Q: How can an antibody cover a largely helical patch of hydrophobic side chains while accommodating the lysines, arginine and glutamate among them? The target is a putative nucleic acid-binding protein from Archaea, containing a PIN domain.

Target: MIVIDASAIAKYVLKEEHWEQVRDYLTAEPRSLDLALAEVSNAIWKHQVIYRKISSSEAKVLFKVLQKLGADVLILESFVGYLSGATEIAVKLGLDVVFIE

Starting antibody Fv: VH: QVQLQQSGPELVKPGASVKMSCKASGYTFMFDIYGWVKQRTGQGLEWIGEILPDIDEAYYNEKFKDKATLTADKSSNTAYMQLSSLTSEDSAVYFCARRWLFGPDPFYYWGQGTTVTVSS VL: DIELTQSPASLSASVGETVTITCRASGNIYNELAWYQQKQGKSPQLLVYKASNLADGVPSRFSGSGSGTQYSLKINSLQPEDFGSYYCQHSRFLFGRTFGGGTKLEIK

A: It must balance nonpolar packing with charge pairing. All structures and outcomes here are computed predictions, untested by experiment. Numbering runs sequentially along each chain.

Q: The first candidate changes heavy-chain Phe31 to Leu and Gly103 to Asn. Phe31 rests against target Val65, Lys68 and Leu69, while Gly103 grazes target Lys15, Trp19 and Arg23. Is its predicted binding weaker than the starting design's, or stronger?

A: Weaker, most likely, with no reliable pose. Leucine may fill less space, or asparagine may crowd the loop.

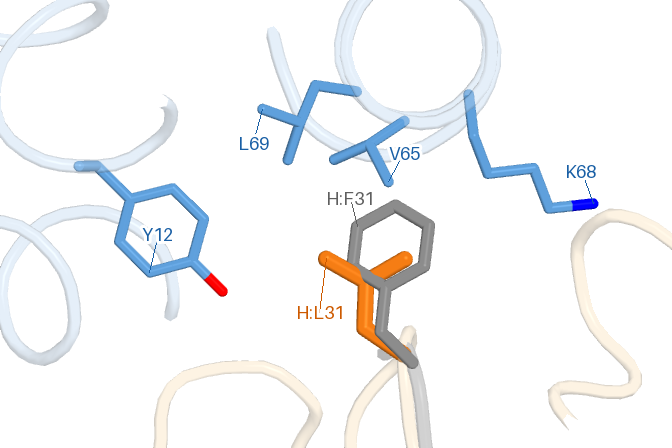
Heavy-chain Phe31 (gray) to Leu (orange), with target Tyr12, Val65, Lys68 and Leu69 (blue). Only one of the repeated predictions is pictured each time, with dashes for its possible hydrogen bonds; a bond that most other predictions lack is treated as absent in the text.

Q: Heavy-chain Phe29 contacts target Thr27, and heavy-chain Leu101 brushes target Lys15 and Val65. Is mutating both to Tyr expected to gain or lose affinity?

A: It gains predicted affinity and becomes the running best. Tyr29 adds packing against target Arg23 and a hydrogen bond to Asp24. Tyr101 meets target Tyr12 and Leu62 and hydrogen-bonds to Val13's backbone. Rings bearing hydroxyls may suit these mixed surfaces.

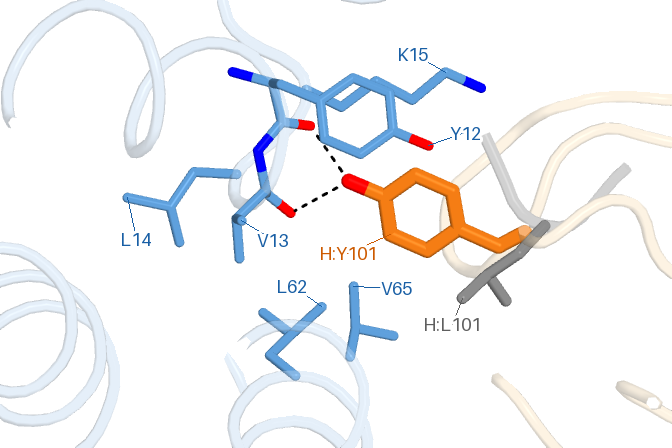
Heavy-chain Leu101 to Tyr, with target Tyr12, Val13 and Leu62.

Q: Take heavy-chain Ile55 to Val and Asp105 to Pro, plus light-chain Tyr30 to Asp. Ile55 touches target Lys64, Asp105 pairs with target Lys15, and Tyr30 has no stable contact. Is the target predicted to be bound less tightly?

A: Yes, far less tightly in the prediction. With no dependable pose, the cause is unclear.

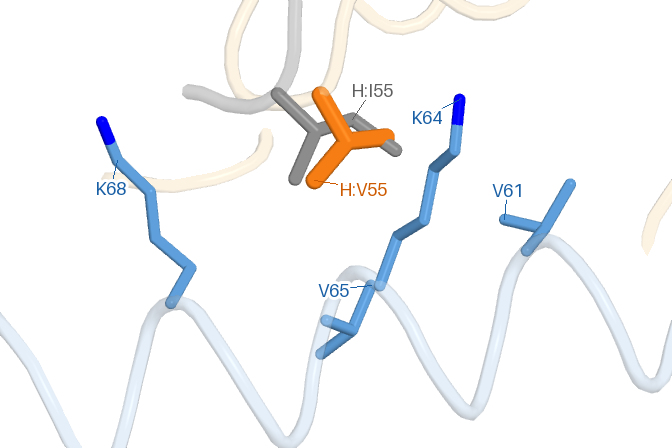
Heavy-chain Ile55 to Val, with target Val61, Lys64 and Val65.

Q: Heavy-chain Phe31 now also touches target Tyr12, and heavy-chain Tyr59 leans on target Val61. Would Phe31 to Arg with Tyr59 to Val make the modelled binding weaker or stronger?

A: Much weaker, most likely, and the antibody's placement is uncertain. Arginine may be unwelcome on a nonpolar patch beside target Lys68, though valine could contribute.

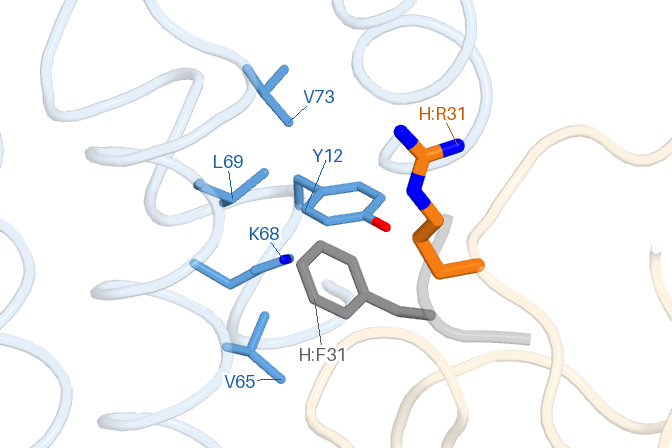
Heavy-chain Phe31 to Arg, overlaid on the earlier pose, with target Val65, Lys68 and Leu69.

Q: Does heavy-chain Tyr59 to Phe with Pro104 to Ser gain or lose computed affinity? Tyr59 contacts target Val61, and Pro104 skims target Lys15.

A: Neither; predicted affinity is about conserved, so the running best stays. Phe59 only grazes Val61 and Ser104 has no lasting contact, suggesting that the hydroxyl and the proline matter little.

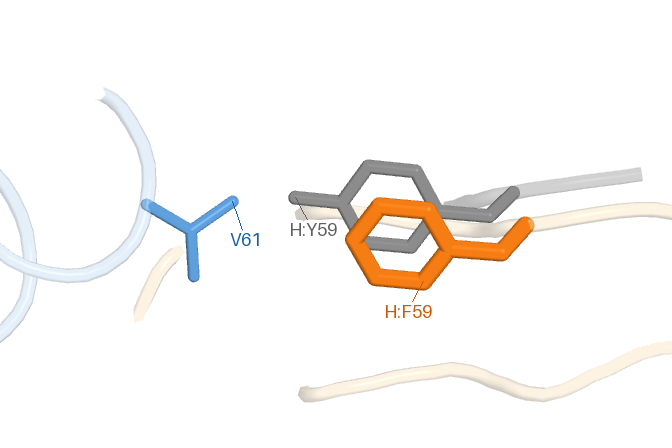
Heavy-chain Tyr59 to Phe, with target Val61.

Q: Consider heavy-chain Asp54 to Gln and Ile55 to Asp, with light-chain Arg92 to His. Asp54 brushes target Lys68, Ile55 rests on target Lys64, and Arg92 grazes target Lys53 and Glu58. Is binding expected to be less tight?

A: Yes, it is predicted to be far looser, without a settled pose. Position 55 may need to cover the lysine's carbon chain more than match its charge, but that mutation is not isolated.

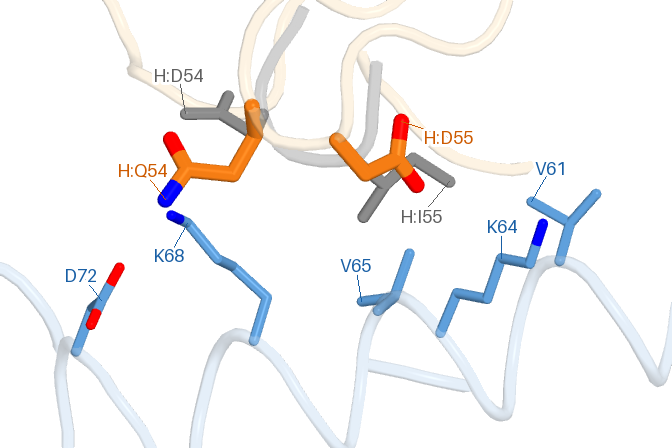
Heavy-chain Ile55 to Asp and Asp54 to Gln, overlaid on the earlier pose, with target Lys64 and Lys68.

Q: From those same contacts, would heavy-chain Phe31 to Leu and Ile55 to Tyr, with light-chain Arg92 to Ser, make predicted binding weaker or stronger?

A: Much weaker, most likely. No trustworthy pose emerges; shrinking one side chain and enlarging another may spoil the fit along the target helix.

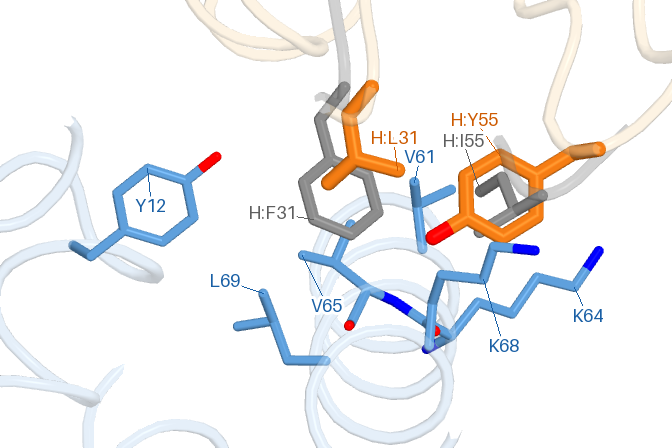
Heavy-chain Phe31 to Leu and Ile55 to Tyr, with target Lys64, Val65, Lys68 and Leu69.

Q: Next come heavy-chain Tyr101 to Leu and Phe102 to Ile, with light-chain Phe93 to Trp. Tyr101 engages target Tyr12, Val13 and Leu62, Phe102 covers target Val61 and Leu62, and Phe93 just reaches target Glu58. Is modelled affinity gained or lost?

A: Gained, by prediction, making this the running best. Leu101 contacts target Tyr12, Val13 and Lys15, hydrogen-bonding to that lysine through its own backbone. Ile102 keeps its predecessor's partners. Trp93 spans target Leu14, Lys15, Ile54, Glu58 and Leu62, so its broader ring plausibly helps.

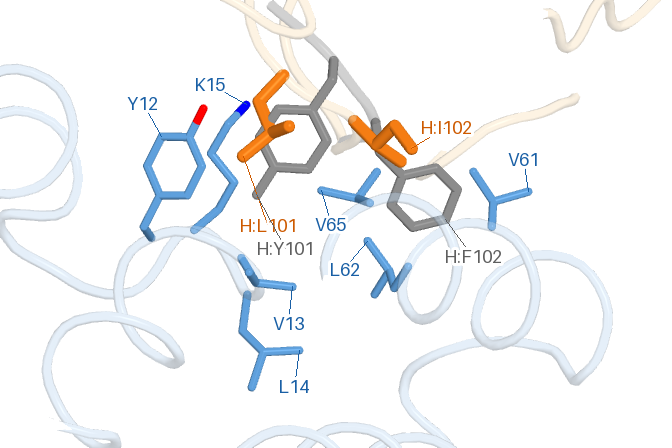
Heavy-chain Tyr101 to Leu and Phe102 to Ile, with target Tyr12, Lys15, Val61 and Leu62.

Q: With heavy-chain Leu101 so placed and Asp54 still brushing target Lys68, is binding expected to be less tight after heavy-chain Asp54 to Trp and Leu101 to Asn?

A: Yes, far less tight, as modelled, and the pose is unresolved. Asparagine may sacrifice nonpolar packing, or tryptophan may be too bulky.

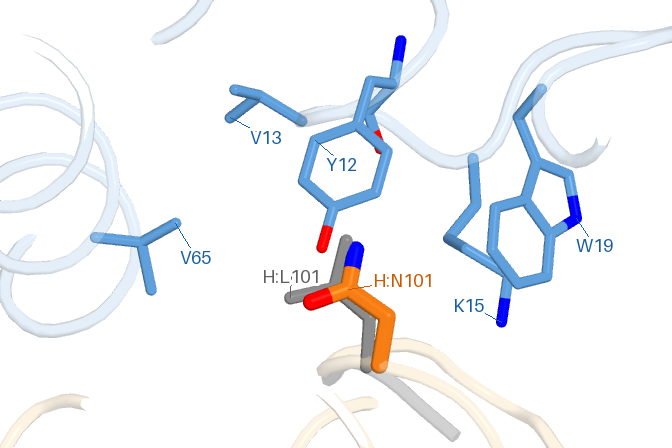
Heavy-chain Leu101 to Asn, with target Tyr12, Val13 and Lys15.

Q: Heavy-chain Tyr27 lightly touches target Thr27. Would mutating it to Trp, and that same Leu101 to Ile, make computed binding weaker or stronger?

A: Weaker, most likely. Trp27 finds no stable partner. Ile101 touches target Tyr12, Lys15 and Trp19 but loses Val13 and the backbone hydrogen bond, perhaps because branching nearer the backbone shifts the loop.

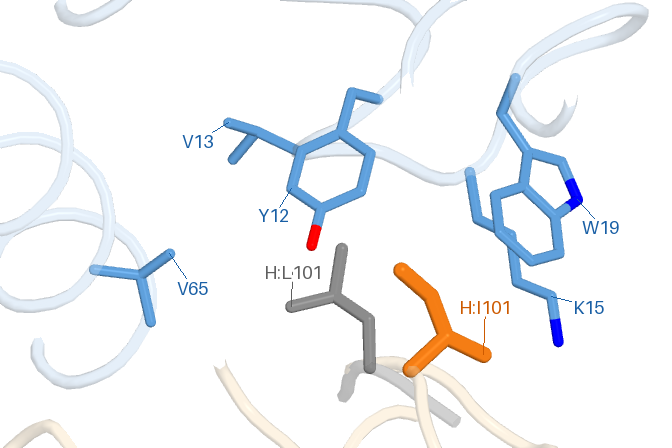
Heavy-chain Leu101 to Ile, with target Tyr12, Val13, Lys15 and Trp19.

Q: Heavy-chain Asp105 forms a salt bridge with target Lys15, which light-chain Trp93 also covers. Is Asp105 to Pro with Trp93 to Phe expected to gain or lose affinity?

A: It loses a great deal of predicted affinity and has no reliable pose. The smaller ring, the missing charge or their combination could be responsible.

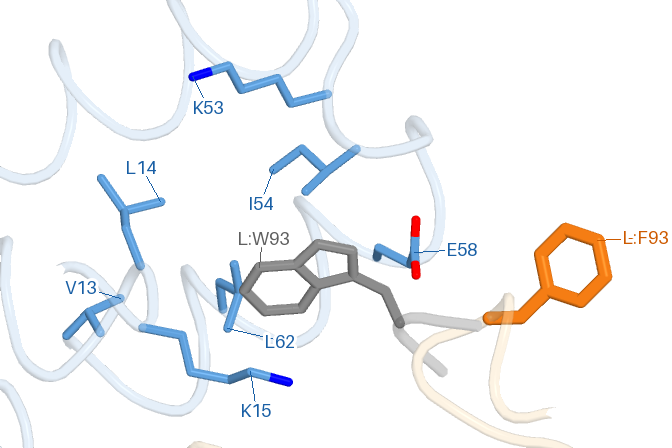
Light-chain Trp93 to Phe, with target Leu14, Lys15, Ile54, Glu58 and Leu62.

Q: Is the target predicted to be bound less tightly after heavy-chain Ile102 to Tyr, with light-chain Phe95 to Trp and Arg97 to Ala? Ile102 touches target Val61 and Leu62; the others lack consistent contacts.

A: No, more tightly in the prediction, and this becomes the running best. Tyr102 nestles among target Tyr12, Val13, Lys15, Trp19 and Val65. It hydrogen-bonds to Val13's backbone, and its own backbone bonds to target Arg23. Trp95 reaches target Val61, while Ala97 stays unengaged. These gains may outweigh packing lost elsewhere, including heavy-chain Tyr29 against target Arg23.

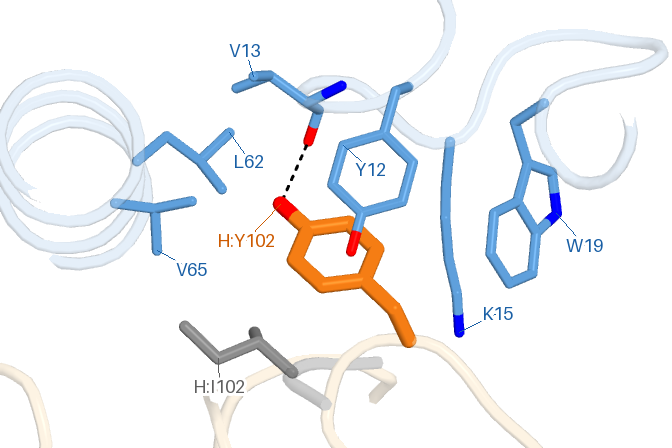
Heavy-chain Ile102 to Tyr, the old binder overlaid on the new pose, with target Tyr12, Val13 and Trp19.

Q: Heavy-chain Leu101 retains its backbone bond to target Lys15, and heavy-chain Gly103 skims target Lys15, Trp19 and Arg23. Would Leu101 to Gln with Gly103 to Asp make predicted binding weaker or stronger?

A: Much weaker, most likely. Both new residues touch target Trp19, and Gln101 reaches target Arg23, but the Lys15 bond disappears. Heavy-chain Tyr102 loses its Trp19 packing and Arg23 bond, suggesting that its neighbors displace it.

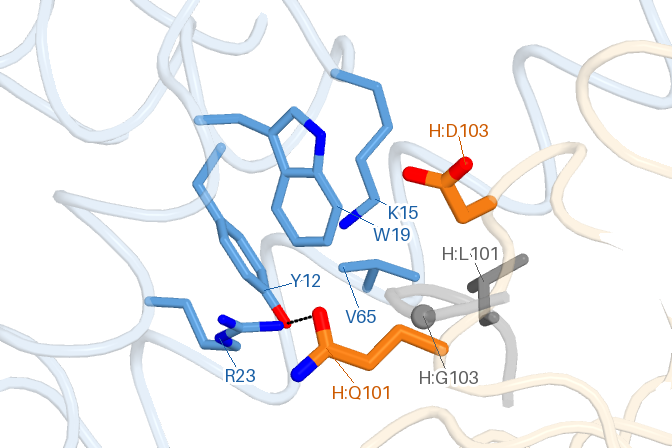
Heavy-chain Leu101 to Gln and Gly103 to Asp, with target Lys15, Trp19 and Arg23.

Q: Take heavy-chain Ile55 to Val and Glu57 to Asp, with light-chain Leu94 to Gly. Ile55 covers target Val61, Lys64 and Val65, Glu57 pairs with target Lys60 and Lys64, and Leu94 meets target Glu58 and Leu62. Is computed affinity gained or lost?

A: Predicted affinity falls sharply, leaving no clear pose. Every mutation shortens a side chain, so lost reach is a plausible cause.

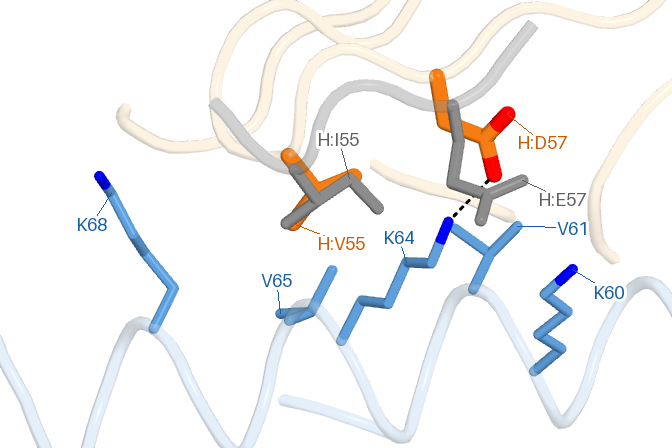
Heavy-chain Ile55 to Val and Glu57 to Asp, with target Lys60, Val61 and Lys64.

Q: Heavy-chain Ala58 has no regular contact, and heavy-chain Asp105 still pairs with target Lys15. Will modelled binding be less tight after Ala58 to Ile and Asp105 to Pro?

A: No, it is expected to be tighter, and both are kept. Neither new residue holds a target contact. Heavy-chain Tyr29 regains target Arg23, while light-chain Leu94 loses target Leu62. These contacts do not explain the gain.

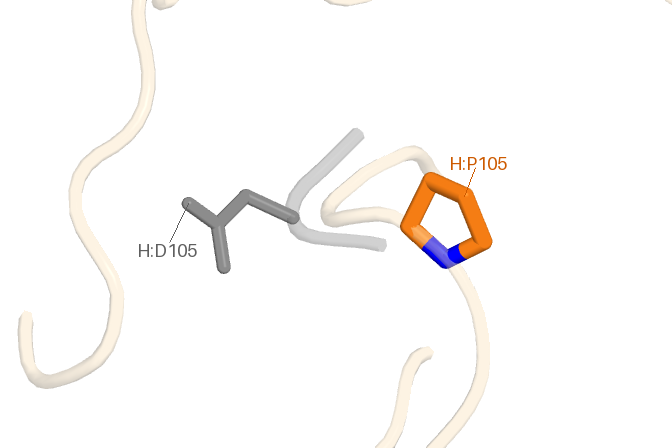
Heavy-chain Asp105 to Pro, the old binder overlaid on the new pose.

Q: Which design is best overall?

A: That last candidate, predicted to bind far better than the start. It carries heavy-chain Tyr29, Ile58, Tyr102 and Pro105, and light-chain Trp93, Trp95 and Ala97.

Its sequence: VH: QVQLQQSGPELVKPGASVKMSCKASGYTYMFDIYGWVKQRTGQGLEWIGEILPDIDEIYYNEKFKDKATLTADKSSNTAYMQLSSLTSEDSAVYFCARRWLYGPPPFYYWGQGTTVTVSS VL: DIELTQSPASLSASVGETVTITCRASGNIYNELAWYQQKQGKSPQLLVYKASNLADGVPSRFSGSGSGTQYSLKINSLQPEDFGSYYCQHSRWLWGATFGGGTKLEIK

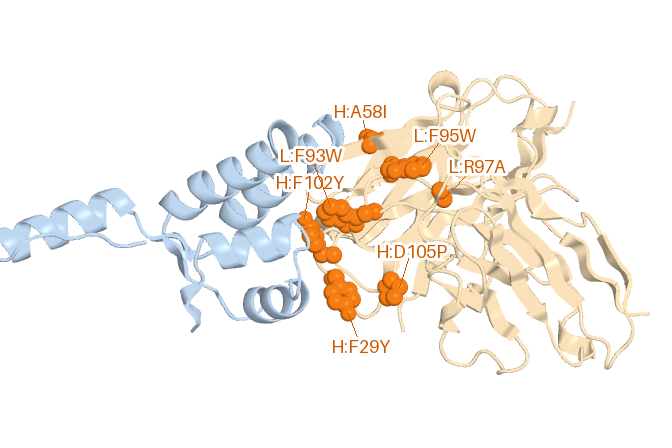
The final complex, with the target pale blue, the binder pale orange and side chains differing from the start as orange spheres.

Q: What does this target want from a binder?

A: The predictions favor aromatic packing supported by backbone hydrogen bonds. In the third heavy-chain loop, that means Tyr102 against target Tyr12, Val13 and Trp19, with Leu101 bonding to target Lys15. Along the target helix, they favor aromatic heavy-chain Phe31, nonpolar Ile55, and a Glu57 long enough to reach target Lys60 and Lys64. Heavy-chain Tyr29 and light-chain Trp93 and Leu94 extend the packing, whereas the heavy-chain Asp105 salt bridge appears dispensable in the final setting.

Because the mutations came in groups, individual preferences remain inferences. Still, the predictions argue against charges at heavy-chain 31 or 55, against Asn, Gln or Asp flanking heavy-chain 102, and against shortening the side chains that carry the interface.